# Reading a nanobody interface: substitutions against YckC

The target is YckC, a putative RDD family membrane protein from Planococcus; the sequence may cover just one domain.

Target sequence: MNELTKKRLKAMLIDMAVSSAVSAALEPLVKKKVKTGFVPNVIMPSVVLWGLEAAEIGLAGQTLGQKAMGIKIVTADGGKPTTAQLLKRAMHRDSLSSMSYLKDRKSFEGNGGAVFPHDRYAGTLVKKL

The binder is a 123-residue nanobody (VHH), numbered sequentially rather than by an antibody scheme.

Starting design: QVQLQESGGGLVQPGGSLRLSCAASGDTSRILGVGWYRQAPGHQRELVAVKPGRVDTDYTESVKGRFTISRDNARKMVYLQMNSLKPEDTAVYYCNAIAPGRPSPDPAAYDYWGQGTQVTVSS

Predicted complex (target, then binder):
């Protein structure tokens, strides 16, 4: 696993920990309004994760994990990704990309880890700072 | 779709130089990144140089300072300038491009490869 891929993995783990903490803080409010376990246990954590990613990148240019690891999501021209690109990226990441890594690690780590399958789908890439 | 065609390979003496070219055709405006890989007999294909987007380049340690990747978007060309060539650099060199596509669990669905060009450095 190359250096950039390690940084991306560590950043993702940090972001998941932050997202989990936010979800735990919001859980009591969601359970008061929604009685089924599916919404507070599956839907809300996903919305929190994706929402935090989009908000952090939109406001600060990086998630907390990305800042900690010195990486940034950009478009091919070095610009800021749109909200639509970030949502497409997150949907692919959390559905298809996990299986892709096990299927073909070399192809998964495109351009030395700068372009994972979810980046390819969304039209983004990750750069070192 | 993107199609890639390599050229510029050949036989060279140690210390010599070659410039590999990769002509891109098709929907080249959506290419996210380009790269060069190589495969020597009996070895797996290995990364040589990559250029994600227009920002950074990265190289495998064995070629740093000797090889340079570049991209000319106007001519739709990707280059690999190889200097100070060593017998260890003997391999088939492949041009690679990565572009957006439909969602797929297969990471290779987004990769485009050329046919390869042979580089031989005599010992």
């Amino acid at each position: 696993m190359n250096e950039l891929t390690k940084k991306r993995l560590k950043a993702m783990l940090i972001d998941m920990a932050v997202s989990s903490a936010v979800s735990a803080a919001l859980e009591p409010l969601v359970k008061k309004k929604v009685k089924t376990g599916f919404v507070p246990n599956v839907i809300m954590p996903s919305v929190v994760l994706w929402g935090l990613e989009a908000a952090e990148i939109g406001l600060a240019g990086q998630t907390l994990g990305q800042k900690a690891m010195g990486i940034k999501i950009v478009t091919a021209d070095g610009g800021k990704p749109t909200t639509a690109q970030l949502l497409k990226r997150a949907m692919h990441r959390d559905s298809l990309s996990s299986m892709s890594y096990l299927k073909d690690r070399k192809s998964f780590e495109g351009n030395g880890g700068a372009v994972f399958p979810h980046d390819r789908y969304a039209g983004t890439l990750v750069k070192k700072l | 779709q993107v199609q890639l065609q390599e050229s510029g390979g050949g036989l060279v003496q140690p210390g010599g130089s070659l410039r590999l070219s990769c002509a891109a055709s098709g929907d080249t405006s959506r290419i996210l990144g380009v790269g060069w890989y190589r495969q020597a007999p009996g070895h797996q294909r290995e990364l040589v140089a990559v250029k994600p987007g227009r920002v950074d380049t990265d190289y495998t340690e064995s070629v740093k300072g000797r090889f340079t990747i570049s991209r000319d978007n106007a001519r739709k060309m990707v280059y690999l300038q190889m200097n100070s060539l060593k017998p260890e650099d003997t391999a088939v060199y492949y041009c690679n491009a990565i572009a957006p596509g439909r969602p797929s669990p297969d990471p290779a669905a987004y990769d485009y490869w050329g046919q390869g060009t042979q580089v031989t450095v005599s010992s």

The site includes helical target residues such as H92, S100, S107, R120 and Y121, loop residues such as A76, D77, N111 and G123, and strand residues L125 and K128. All structures and binding effects here are computed, not measured. Each trial alters the template, meaning the best design so far, and is compared with it.

## Trial 1

What does P52->G do in the binder's CDR2?

Prediction: Binding is essentially unchanged, and the template stays. Proline rests against target N111 and A114, whereas glycine only grazes N111 and L125. Binder L32 gains contact with target V115. The proline ring appears dispensable here.

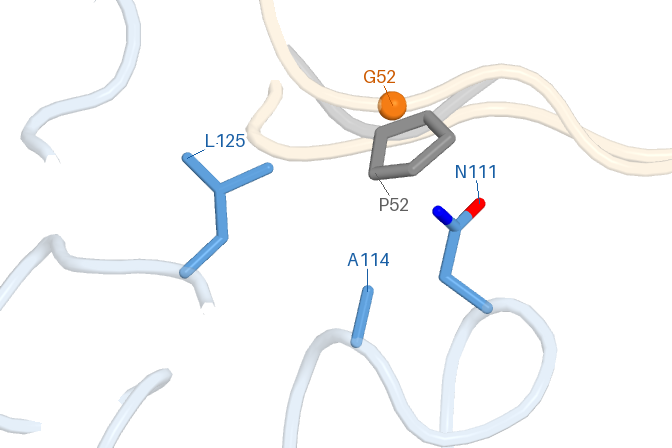
P52->G near target N111, A114 and L125, with the old side chain gray, the new one orange and target residues blue. Dashes in these pictures mark polar contacts in a single prediction; the text follows the consensus of the predictions, so the two can differ.

## Trial 2

How does the design respond to P107->E in CDR3?

Prediction: Binding is reduced, so proline stays. It nestles among target S100, D104, S107 and F108, and its backbone hydrogen-bonds to R120. Glutamate keeps only a contact with R120, and binder S104 and Y110 lose their hydrogen bonds to target H92. A flexible, charged side chain probably fits this niche poorly.

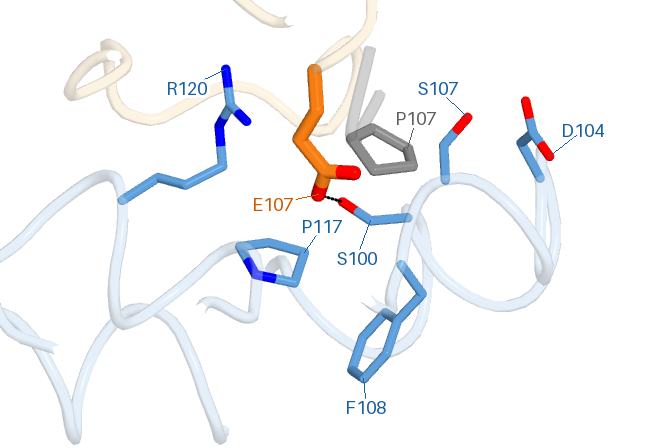
P107->E with target S100, D104, S107, F108, P117 and R120.

## Trial 3

What follows from P52->T in CDR2?

Prediction: The substitution reduces binding and is dropped. Threonine keeps proline's contacts with target N111 and A114, adds L125 and hydrogen-bonds to N111. However, binder R54 loses its backbone bond with target A76 and its salt bridge with D77. Since glycine is tolerated, the cost may come from accommodating a branched side chain rather than from losing proline.

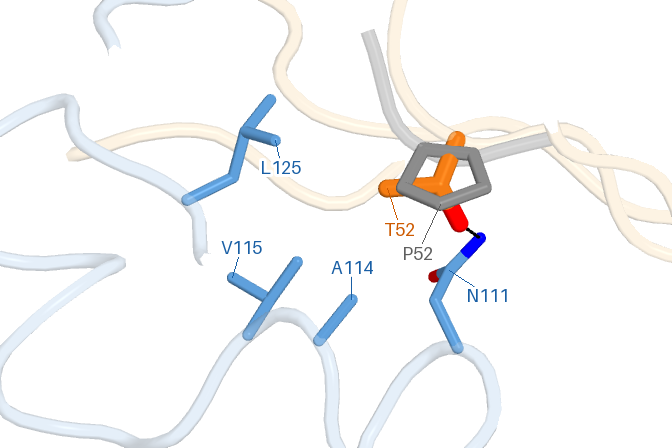
P52->T with target N111, A114, V115 and L125.

## Trial 4

How does R54->N in CDR2 affect binding?

Prediction: Binding is about the same, and arginine remains. The backbone bond with target A76 survives, while a hydrogen bond replaces the salt bridge to D77. A neutral polar partner seems sufficient for this aspartate.

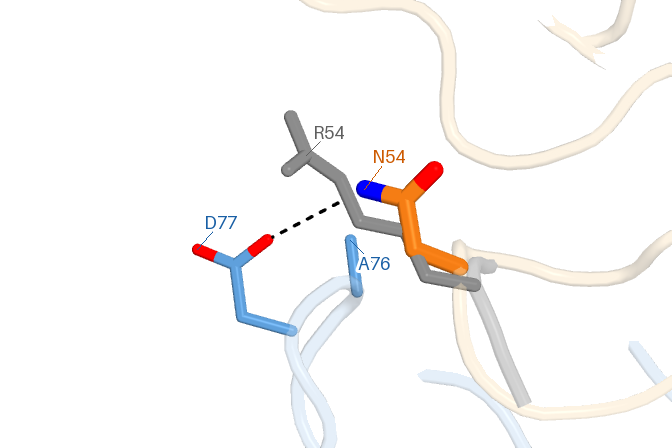
R54->N beside target A76 and D77.

## Trial 5

What happens with P103->F in CDR3?

Prediction: Binding is improved, and this design becomes the template. Proline contacts target Y121, while phenylalanine also reaches M91, H92 and L96. Binder G101 gains a backbone-to-backbone hydrogen bond with target R120, although binder Y110 loses its interactions with target H92 and R120. The broad ring plausibly covers a hydrophobic and aromatic patch that proline leaves open.

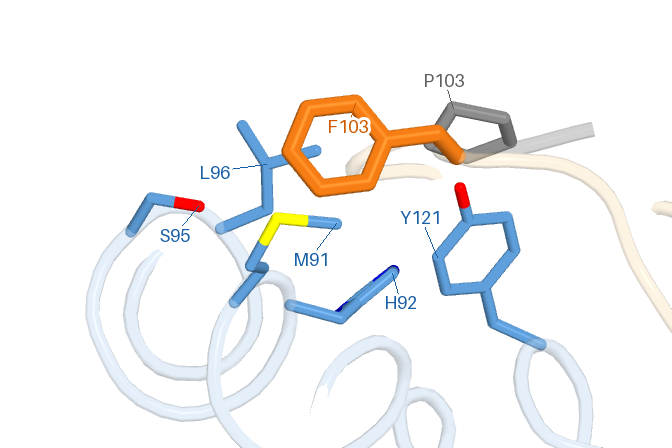
P103->F with target M91, H92, S95, L96 and Y121.

## Trial 6

What is the effect of D56->T in CDR2?

Prediction: Binding stays level, so the template is retained. Aspartate merely brushes target K128, and threonine lies against K127. Elsewhere, binder D111 loses its salt bridge with target R120, among other contacts. These changes may offset each other or simply matter little.

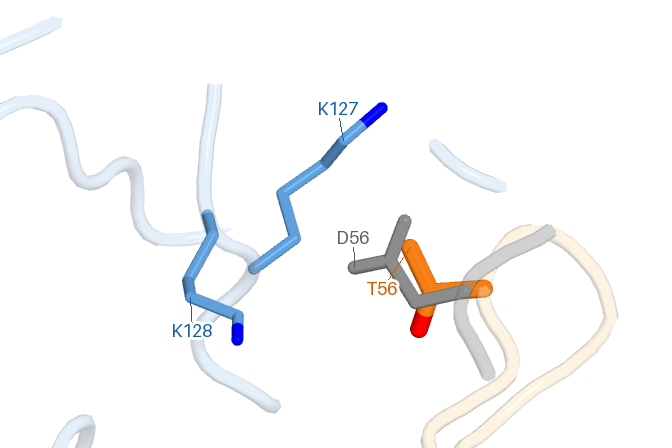
D56->T near target K127 and K128.

## Trial 7

How does F103->I in CDR3 compare with the template?

Prediction: Isoleucine reduces binding, and phenylalanine stays. Contacts with target H92, L96 and Y121 persist, but M91 is lost, as is the backbone bond between binder G101 and target R120. Hydrophobicity alone seems insufficient; a flat ring may suit this surface better.

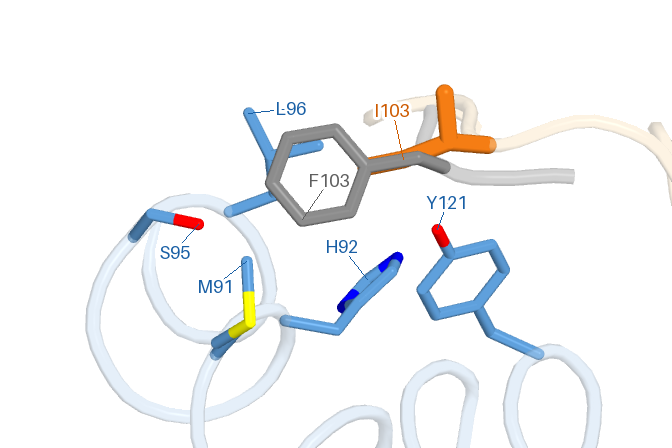
F103->I with target M91, H92, S95, L96 and Y121.

## Trial 8

What does L32->Y do in CDR1?

Prediction: Binding is reduced, and leucine is kept. Leucine sits against target R120 and G123. Tyrosine contacts A76, V115, G123 and T124 and hydrogen-bonds to the backbone of D119, G123 and T124, but gives up the packing against R120. That loss may outweigh the additions.

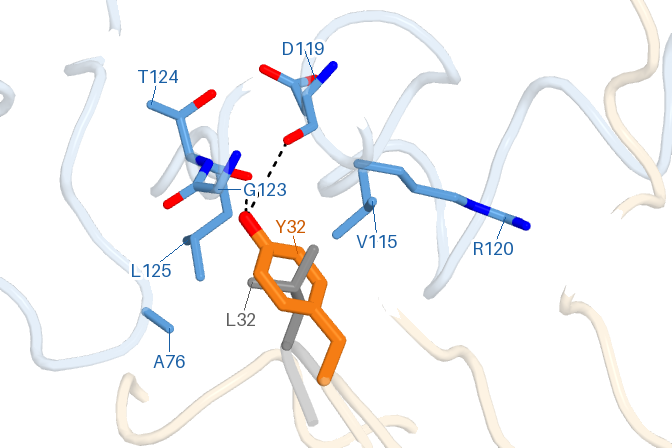
L32->Y with target A76, V115, D119, R120, G123, T124 and L125.

## Trial 9

How does L32->V fare at the same CDR1 position?

Prediction: Binding is greatly reduced, and the substitution is discarded. Valine touches target G123 but no longer R120. Binder I98 also loses target N111, and binder G101 its backbone bond with R120, although binder Y110 regains its earlier interactions. Valine is probably too short to fill leucine's space.

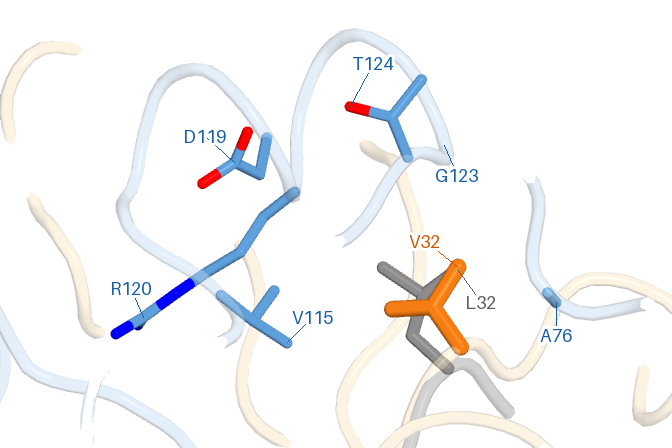
L32->V with target A76, V115, D119, R120, G123 and T124.

## Trial 10

What comes of L32->F in CDR1?

Prediction: This substitution reduces binding, so the template stands. Like tyrosine, phenylalanine meets target A76, V115, G123 and T124 but misses R120, so tyrosine's hydroxyl is unlikely to be the main problem. Every replacement tried here loses the R120 contact, suggesting that leucine's particular shape matters.

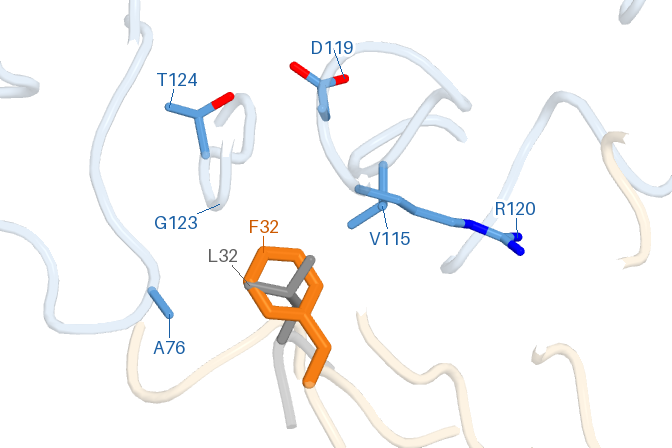
L32->F with target A76, V115, D119, R120, G123 and T124.

## Trial 11

What is the result of V34->I in CDR1?

Prediction: Binding is effectively unchanged, and valine remains. Both residues hydrogen-bond to target N111 through their backbone, which probably explains why an extra methylene makes little difference.

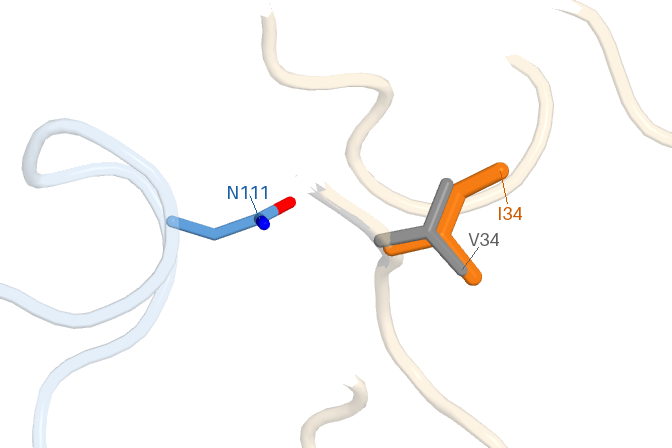
V34->I beside target N111.

## Trial 12

How does D111->Q in CDR3 affect the design?

Prediction: Binding is improved, and glutamine joins the template. Aspartate's salt bridge with target R120 gives way to a hydrogen bond with the backbone of target S107. Binder D106 gains a backbone bond to R120, and binder L32 and I98 gain contact with target V115. The longer, neutral side chain may let CDR3 settle more favorably while R120 finds another partner.

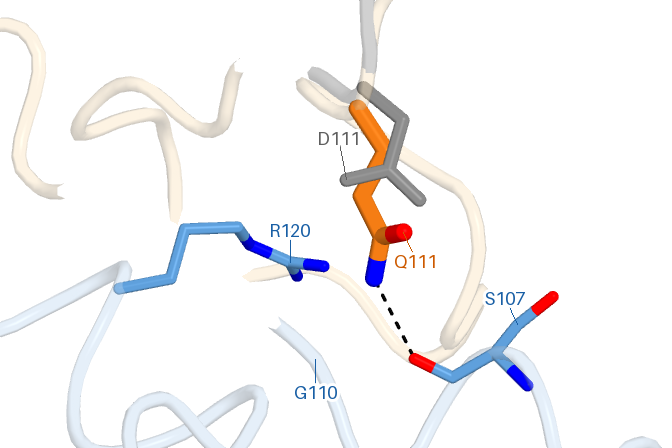
D111->Q with target S107, G110 and R120.

## Trial 13

What does P100->Q do in CDR3?

Prediction: Glutamine improves binding and is carried forward. Both residues lie against target G123, so the direct contact does not explain the gain. Binder S104 adds a backbone bond to target R120, while binder L32 loses target V115 and binder F103 loses target L96. Removing proline's constraint may let the loop adjust around R120.

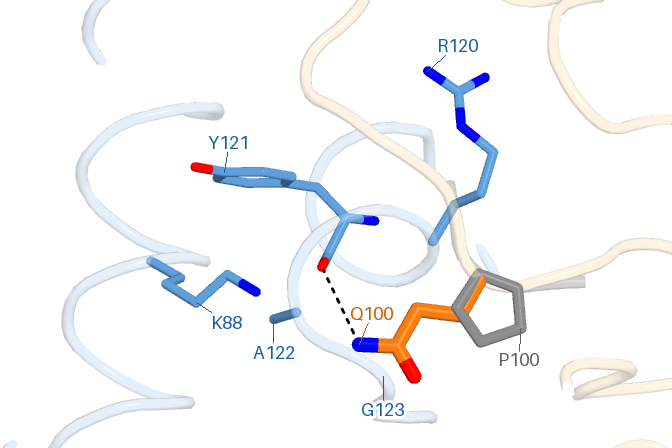
P100->Q with target K88, R120, Y121, A122 and G123.

## Trial 14

What happens with F103->W in CDR3?

Prediction: Binding is much the same, so phenylalanine stays. In this template it contacts target H92 and Y121. Tryptophan keeps both and adds a hydrogen bond to S95. The patch seems to accept a larger ring without rewarding it.

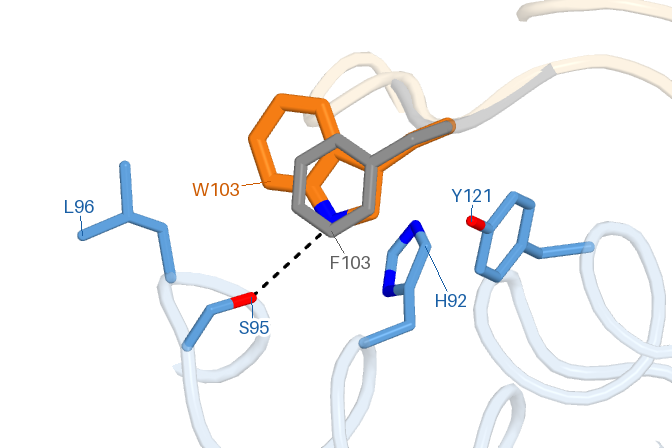
F103->W with target H92, S95, L96 and Y121.

## Trial 15

What follows from R102->S in CDR3?

Prediction: The substitution leaves binding about unchanged and is not adopted. Arginine and serine each make only marginal contact with target Y121, so size and charge appear to count for little here.

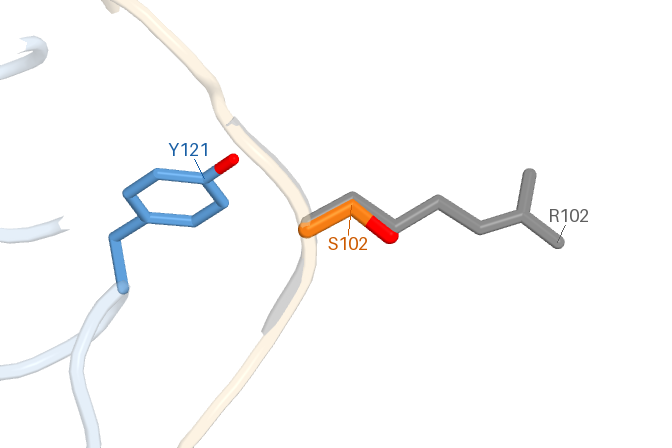
R102->S near target Y121.

## Trial 16

How does V50->Q in CDR2 affect binding?

Prediction: Binding is reduced, and valine is retained. Glutamine preserves valine's contact with target N111 and adds a hydrogen bond to the backbone of G112. These contacts do not explain the decline, though burying a polar amide may cost more than the bond returns.

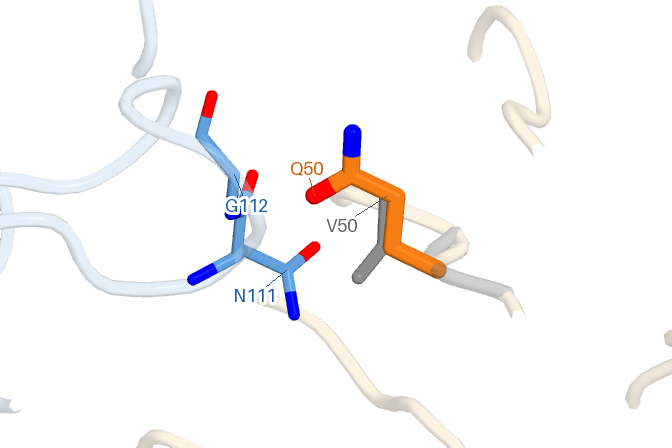
V50->Q beside target N111 and G112.

## Trial 17

What is the effect of F103->Y in CDR3?

Prediction: Binding holds steady, and the template is kept. Tyrosine preserves the contacts with target H92 and Y121, and also touches and hydrogen-bonds to S95. As with tryptophan, the ring seems to matter more than the added polar group.

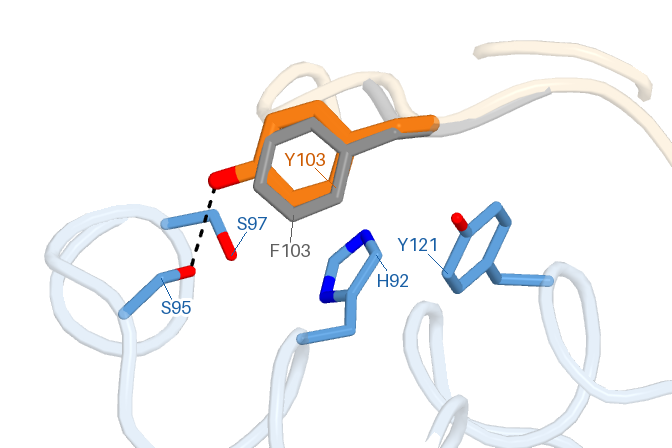
F103->Y with target H92, S95, S97 and Y121.

## Trial 18

How does P107->V fare in CDR3?

Prediction: Valine reduces binding, so proline remains. Valine keeps target S100, D104, S107 and the backbone bond to R120, but trades F108 for packing against P117 and R120. Binder Q44 and S104 lose their hydrogen bonds to target K106 and R120, respectively. Glutamate also loses F108, suggesting that proline's fit there, or its rigidity, is hard to replace.

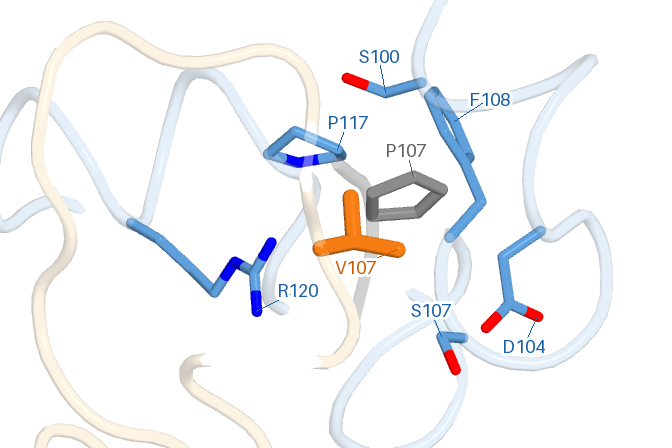
P107->V with target S100, D104, S107, F108, P117 and R120.

## The final design

The best design carries P100->Q/P103->F/D111->Q, all in CDR3. Its predicted binding is greatly improved over the start, and its interface is modelled with confidence.

Final sequence: QVQLQESGGGLVQPGGSLRLSCAASGDTSRILGVGWYRQAPGHQRELVAVKPGRVDTDYTESVKGRFTISRDNARKMVYLQMNSLKPEDTAVYYCNAIAQGRFSPDPAAYQYWGQGTQVTVSS

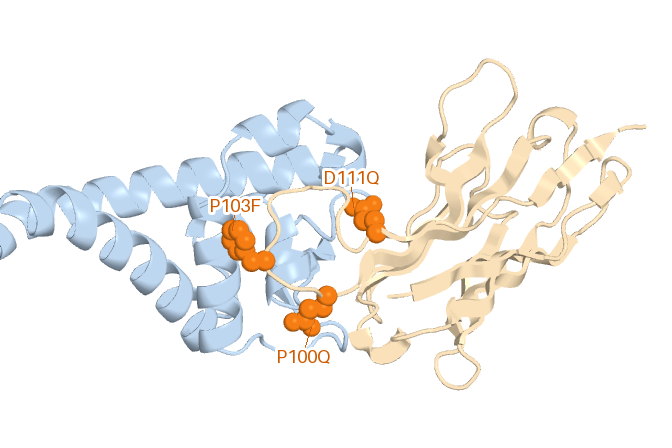
The final complex, with the target pale blue, the binder pale orange and side chains that differ from the start as orange spheres.

## What this target wants from a binder

The predictions favor a CDR3 that surrounds target R120 with backbone hydrogen bonds, here from binder G101, S104, D106, P107 and A109, with binder L32, I98 and Y110 resting against it. Each adopted substitution adds such a bond. Target N111 is another hub, met by binder V34, V50, P52 and I98.

Among binder side chains, the predictions favor leucine at 32, proline at 107 and an aromatic ring at 103 against target H92 and Y121, where phenylalanine, tyrosine and tryptophan perform alike. Glutamine is preferred to proline at 100 and to aspartate at 111. Positions 34, 54, 56 and 102 tolerate the replacements tried, and 52 accepts glycine.

The predictions argue against valine or aromatic rings at binder position 32, glutamine at 50, threonine at 52, isoleucine at 103, and glutamate or valine at 107. Extra side-chain hydrogen bonds do not reliably improve predicted binding; shape and the placement of the CDR3 backbone appear to count for more.